The starting design was a nanobody (VHH) modelled against large ribosomal subunit protein uL5 from an unclassified Candidatus Micrarchaeota archaeon.

Target sequence: MREILIDKVTVNIGVGTGGEALENAEKLLSELTGVKPVRTLAKKRNPVFKLRPGMEIGVKATLRKGKAEEFLKKAFASKKNTIPASAFDNMGNFSIGVKEYIDFPGAKYNPKIGMFGFDVCVTLRRRGYRVSRRKIAKSKIGKKHRITKEEAMEFVKNKFGVTIEGG

Starting nanobody: ELQLVESGGGLVQAGGSLTVSCAASGSIGRYALWGWSRQAPGKERELVAEISQVGSTNYADTVKGRFTISRDNAKNTLYLQMNSLKPEDTAMYYCAALEIYSFTGDTTNYWGQGTQVTVSG

A model of the two together, with the target as the first chain:
């Protein structure tokens, strides 16, 4: 079995409006991650909250390699190194919700920015896998390539010492 | 999946006040916007109030100055204080939340079951 690795850590703040809220979320994410965030555009109309395709509705930052691991350790610490089994999906990826950014180690409240939560989304991969050679039904390739929920939970426990509840 | 449960609806005389609330099963900070929509019989749902993560609010013109949206992040609860109620405010009031999937730009709306507000006279 090829080794499981962290492919990326994506940090997301969904905002839903432009202006000050979006600018503050962008500043916060830049400070938390040390990288320049990108703005997320609405994909489809949302008539309930009056969103149109192409509107700027959030910010995200993608971390790789050492920055990803460092950030993820802090995210686990913000949850007292305990996450629910329900945080993992069927592809072995998982997410951590940080309710308020002041819960994140090293973060301090900034009244100019206000208060946001954020999501930390972790994509796992297997070492050395290449997908691009065939246009085969996803189910065949996906099954051999897929990281199971159980494998992902074991990886997280072993690498980060995290407790998983309700699994 | 996020569950929303509204409460506090009822019958109120015109000119009166009422507060409705919405209990959320999950952390409020994970959702981009929170709001109250209403639907009168035979009409489309109308967003009447919304509140952002920074506490910025927006209101429909028909309720501006009379309704106040607020939230308590510690209790995962959203509120709508309704003052100077009119018969036209009679509707089913729904709590709503907006989830944004940053890497795709997709959005999802979550709704509660609603709480009925009836304004008589």

Structures and binding changes alike came from computation, with nothing measured in the lab. Residues are numbered sequentially along each chain, not by an antibody scheme.

The nanobody's CDR3 lay across the target's strands at Asn12, Gly14 and Ile57 and hydrogen-bonded to a target loop at Lys43 and Asn46. Binder Leu33, Leu47, Ala96 and Leu98 gathered around target Phe49. CDR2 met target Phe116, while Arg30 in CDR1 formed a salt bridge with target Asp119. The best design at each stage served as the template for the next variant.

## Variant 1: Ile100Val

Ile100Val in CDR3 increased predicted affinity and became the template. Valine kept isoleucine's contacts with target Gly14 and Ile57, while binder Phe103 gained target Asn12 and binder Asn109 lost target Phe49. The smaller side chain may have let the loop settle better against the strands.

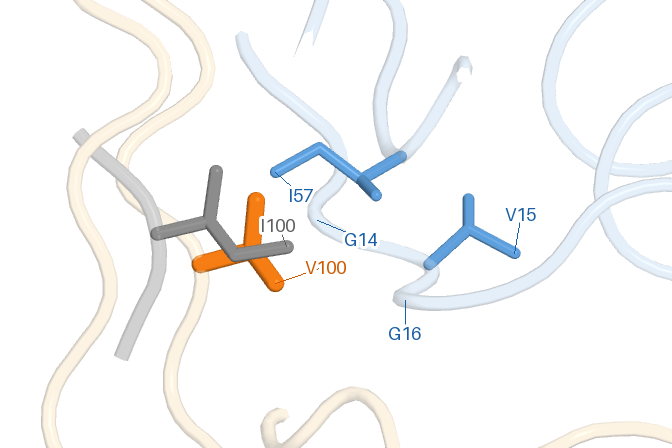
Ile100Val beside target Gly14 and Ile57, with the old side chain gray, the new one orange and target residues blue. These views use one predicted model apiece and draw its polar contacts as dashes; a bond that most other predictions lack is treated as absent in the text.

## Variant 2: Asn109Ile

With Asn109Ile in CDR3, computed binding went down. Isoleucine touched target Asn46, Val48 and Phe49, but the hydrogen bonds to Asn46 from both this position and binder Thr107 disappeared. Added nonpolar contact apparently could not replace them.

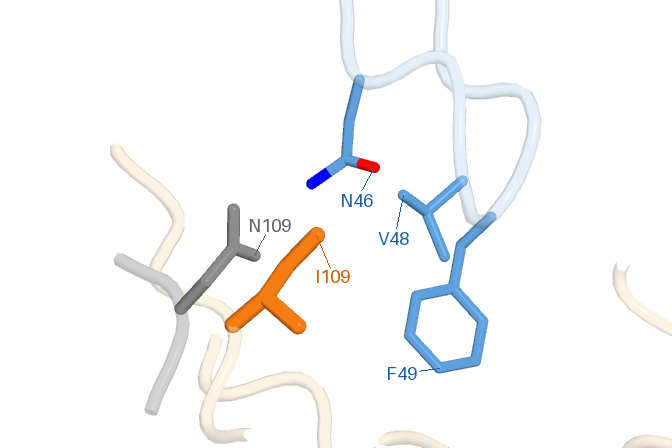
Asn109Ile beside target Asn46, Val48 and Phe49.

## Variant 3: Leu33Ser

Leu33Ser in CDR1 was predicted to weaken binding. Leucine had spanned two target loops, reaching Gly16 and Thr17 on one and Phe49 on the other. The short, polar serine retained only Phe49, suggesting that the bridge mattered.

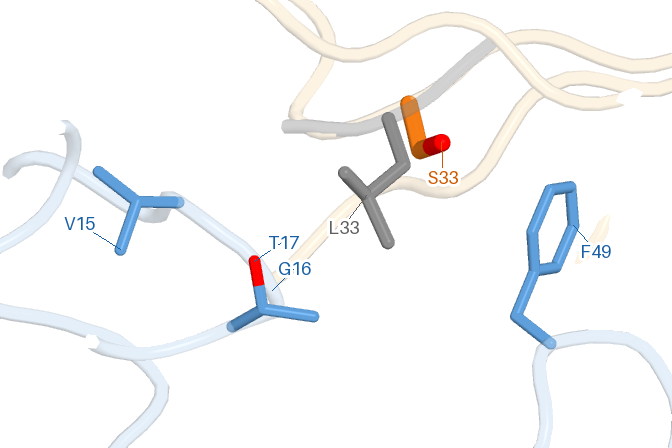
Leu33Ser with target Gly16, Thr17 and Phe49.

## Variant 4: Leu33Met, Ser56Arg, Asp106Tyr

Combining Leu33Met, Ser56Arg and Asp106Tyr lowered predicted affinity. Methionine, like serine, kept only target Phe49. Arg56 in CDR2 found no stable partner, and Tyr106 in CDR3 lay against target Lys43 and Lys44. The broken bridge was again a plausible cause, though not isolated here.

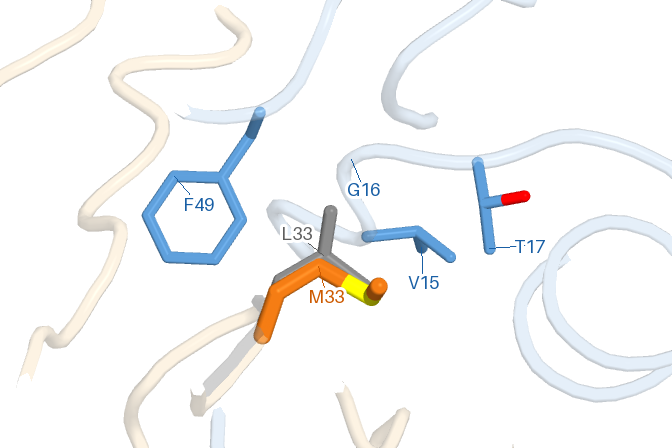
Leu33Met with target Gly16, Thr17 and Phe49.

## Variant 5: Val100Met, Phe103Gln, Asp106Tyr

Computed binding went down sharply with Val100Met, Phe103Gln and Asp106Tyr, all in CDR3. Methionine additionally reached target Thr40 and Gly58, while glutamine traded phenylalanine's contacts with target Thr10, Asn12 and Cys121 for Lys60. The nanobody shifted and lost several CDR1 contacts, perhaps because position 100 was crowded.

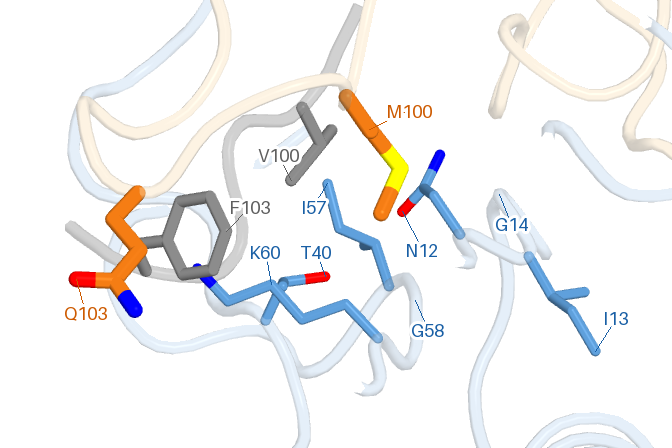
Val100Met and Phe103Gln near target Asn12, Ile57 and Lys60, with the old binder laid onto the new pose.

## Variant 6: Val54Lys, Leu98Asn, Gly105Trp

Predicted affinity was far lower with Val54Lys, Leu98Asn and Gly105Trp. The nanobody could not be placed reliably, so its new contacts were unknown. In the template, Val54 had touched target Ala21 and Phe116, Leu98 had met target Phe49 and Leu51, and Gly105 had bonded to the backbone of target Lys43. Polarity at either hydrophobic site, or bulk at the glycine, could have been responsible.

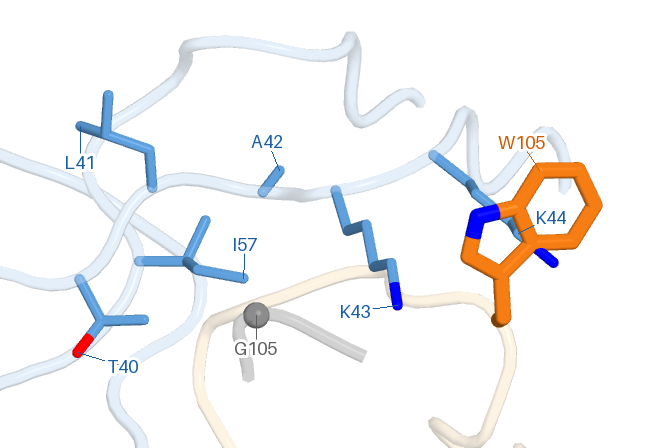
Gly105Trp laid onto the earlier design's pose, near target Thr40, Lys43 and Ile57.

## Variant 7: Ser52Asp

Ser52Asp in CDR2 left predicted affinity about the same and was not kept. Both side chains only grazed target Thr17 and Ala21, so the new charge probably sat too peripherally to matter.

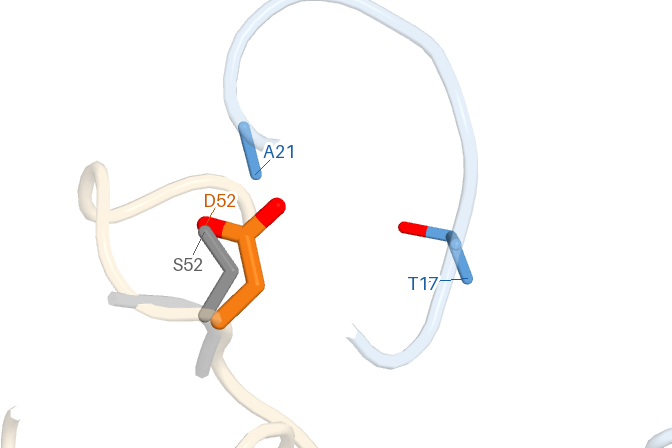
Ser52Asp near target Thr17 and Ala21.

## Variant 8: Gly29Asn, Arg30Met, Val100Trp

Together, Gly29Asn, Arg30Met and Val100Trp were predicted to diminish binding greatly. CDR1 lost its backbone hydrogen bond with target Gly117 and its salt bridge with target Asp119. Tryptophan spread onto target Asn12 and Thr40, while binder Ser102 lost hydrogen bonds to target Ile13 and Thr40. This again suggested crowding, although the CDR1 mutations may have contributed.

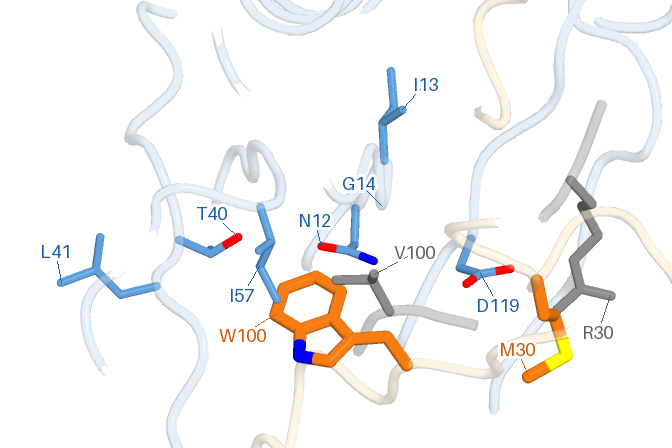
Val100Trp and Arg30Met with target Asn12, Thr40, Ile57 and Asp119.

## Variant 9: Gly105Leu

Predicted affinity decreased steeply with Gly105Leu alone. Leucine touched target Thr40 and Lys43, but the backbone bond to Lys43 vanished, along with both hydrogen bonds from binder Ser102. Glycine permits close approaches and unusual backbone angles, which this stretch of CDR3 probably needed.

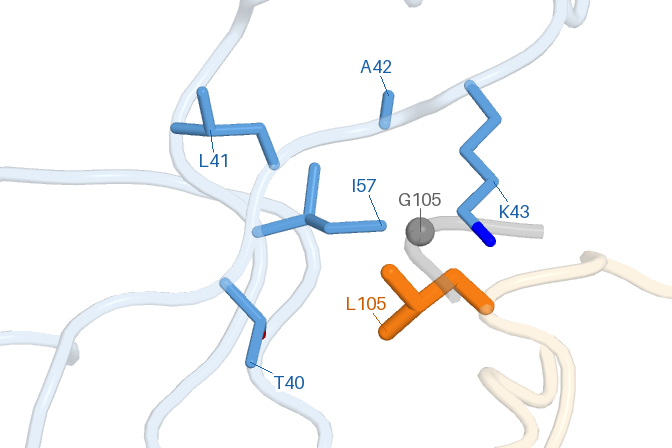
Gly105Leu beside target Thr40 and Lys43.

## Variant 10: Ser102Ala

Ser102Ala in CDR3 was predicted to strengthen binding and joined Val100 in the template. Alanine gave up the hydrogen bond to the backbone of target Ile13, but nestled against target Asn12, Ile13 and Gly58 and kept its backbone bond to Thr40. Binder Phe103 gained a backbone hydrogen bond to target Lys60. A methyl group may have suited this snug site because burying a hydroxyl costs its interactions with water.

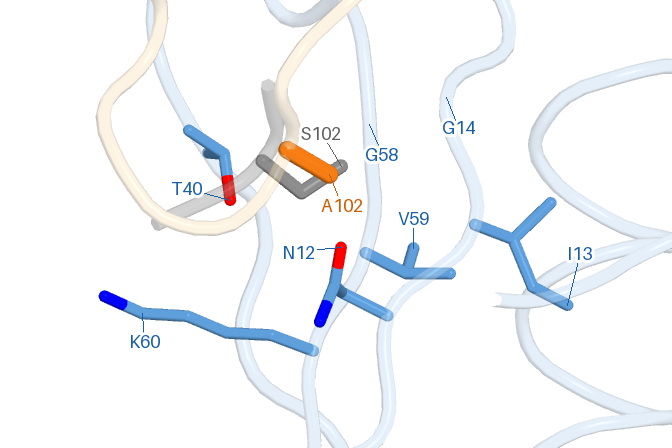
Ser102Ala among target Asn12, Ile13, Thr40 and Gly58.

## Variant 11: Ser52Ala, Val54Met, Asp106Glu

With Ser52Ala, Val54Met and Asp106Glu, computed binding fell a long way. Position 52 lost only a faint contact, methionine retained target Ala21 and Phe116, and glutamate brushed target Lys43 as aspartate had. The contacts did not explain the drop.

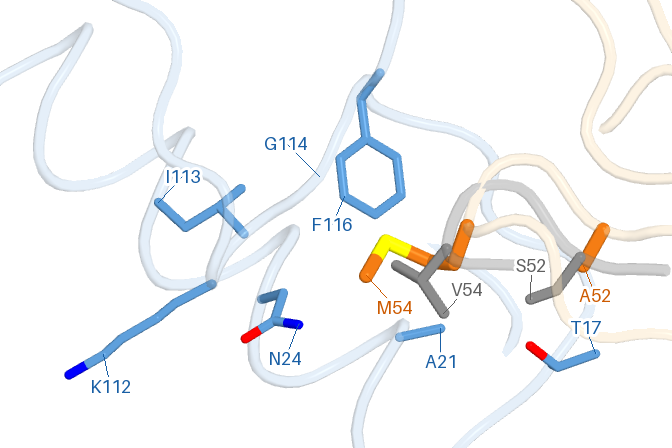
Val54Met and Ser52Ala near target Thr17, Ala21 and Phe116.

## Variant 12: Arg30Asn, Ala102Asn, Thr104Trp

Arg30Asn, Ala102Asn and Thr104Trp decreased predicted affinity. Binder Asn30 replaced the salt bridge with hydrogen bonds to target Phe118 and Asp119, and tryptophan reached target Lys138. However, the nanobody moved, its position 102 lost all steady contact, and the bond to target Lys60 broke. Asparagine may have been too large for alanine's site, though no mutation was isolated.

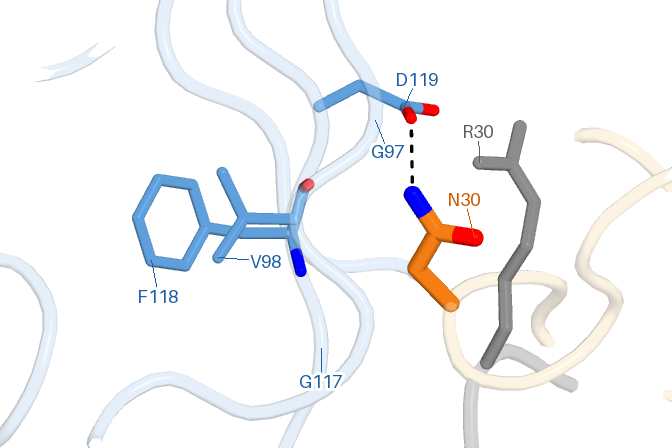
Arg30Asn beside target Gly117, Phe118 and Asp119.

## Variant 13: Asp106Tyr

On its own, Asp106Tyr left computed binding essentially unchanged, and the template stayed. Tyrosine rested against target Lys43 and Lys44, where aspartate had only skimmed Lys43. More contact brought no evident benefit.

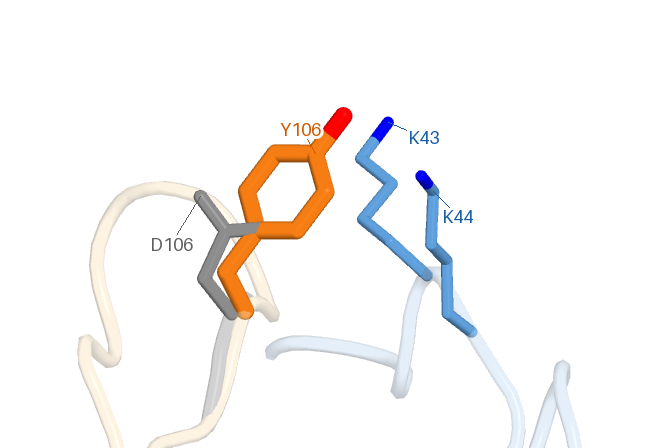
Asp106Tyr with target Lys43 and Lys44.

## Variant 14: Gly29Thr, Arg30Met, Asp106Tyr

Predicted affinity was higher with Gly29Thr, Arg30Met and Asp106Tyr, and all three entered the template. Where glycine had made only glancing contact, threonine hydrogen-bonded to the backbones of target Lys99 and Gly117. Methionine exchanged the salt bridge for contacts with target Gly97, Lys99 and Gly117, and tyrosine again met target Lys43 and Lys44. Since Asp106Tyr alone was neutral, the CDR1 pair probably drove the gain, but their shares could not be separated.

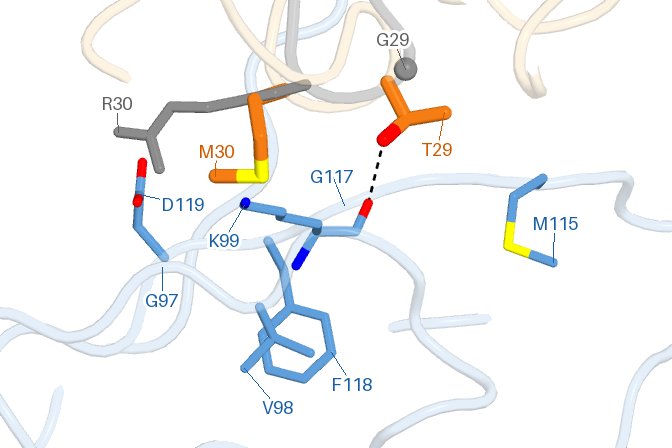
Arg30Met and Gly29Thr with target Gly97, Lys99, Gly117 and Asp119.

## Variant 15: Val54Ile

Val54Ile in CDR2 made little difference to predicted affinity and was not retained. Isoleucine kept target Ala21 and Phe116 and added Glu20 on the target's helix, so the site seemed merely to tolerate the extra carbon.

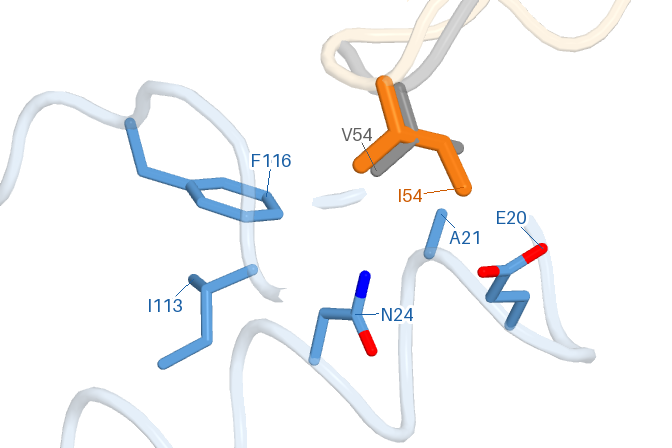
Val54Ile beside target Glu20, Ala21 and Phe116.

## Variant 16: Phe103Asn

Computed binding held steady with Phe103Asn, leaving the template unchanged. The ring's contact with target Thr10 gave way to a hydrogen bond with target Asn12, perhaps an even trade. The backbone bond to target Lys60 survived.

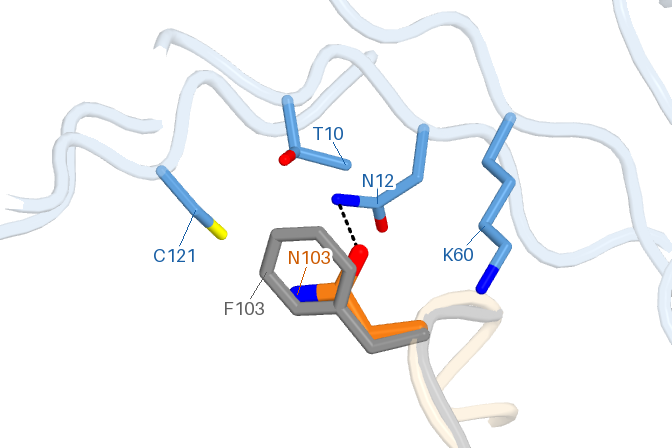
Phe103Asn with target Thr10, Asn12 and Lys60.

## Variant 17: Ser52Asp, Val54Ile, Phe103Asn

Ser52Asp, Val54Ile and Phe103Asn together gave about the same predicted affinity and were not adopted. Aspartate remained peripheral, isoleucine again reached target Glu20, and asparagine kept only the backbone bond to target Lys60. Three individually neutral mutations stayed neutral in combination.

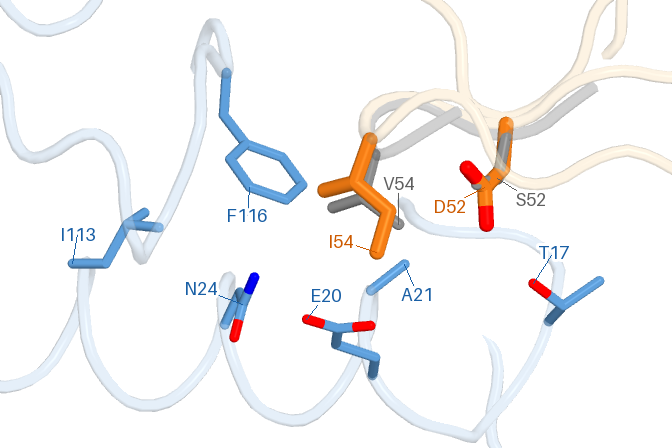
Val54Ile and Ser52Asp near target Glu20, Ala21 and Phe116.

## The final design

Variant 14 was the best overall, carrying Gly29Thr, Arg30Met, Ile100Val, Ser102Ala and Asp106Tyr. Its interface was confidently modelled, and its predicted affinity was far higher than the starting design's.

Final nanobody: ELQLVESGGGLVQAGGSLTVSCAASGSITMYALWGWSRQAPGKERELVAEISQVGSTNYADTVKGRFTISRDNAKNTLYLQMNSLKPEDTAMYYCAALEVYAFTGYTTNYWGQGTQVTVSG

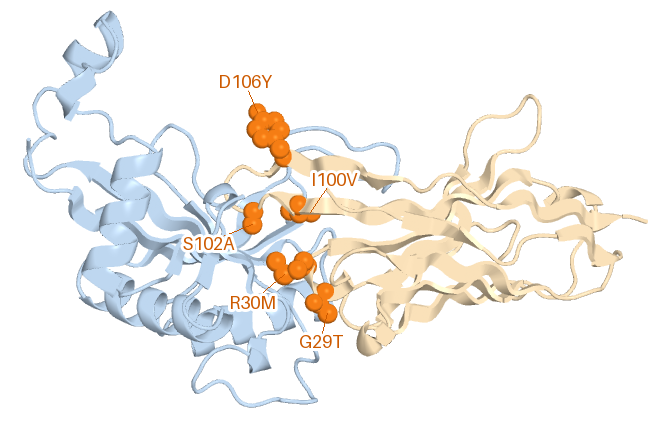
The final complex, with the target pale blue, the binder pale orange and side chains that differ from the start as orange spheres.

## What this target wants

The predictions favored a compact CDR3 against the target's strands: valine at binder position 100, alanine at 102 and glycine at 105, with backbone hydrogen bonds to target Thr40, Lys43 and Lys60. They also favored Leu33 linking target Gly16 and Thr17 to the hydrophobic cluster around Phe49, and binder Asn109 as a polar partner for target Asn46. In CDR1, Thr29 with Met30 was preferred, even at the cost of a salt bridge.

Binder position 54 accepted valine or isoleucine against target Ala21 and Phe116, and the binder tolerated Asp52, Asn103 and Tyr106. The predictions argued against replacing the binder's Leu33 or Gly105, or making its Asn109 nonpolar. Larger side chains at 100 or 102 and polar ones at 54 or 98 also looked unfavorable, though that evidence came only from combined mutations.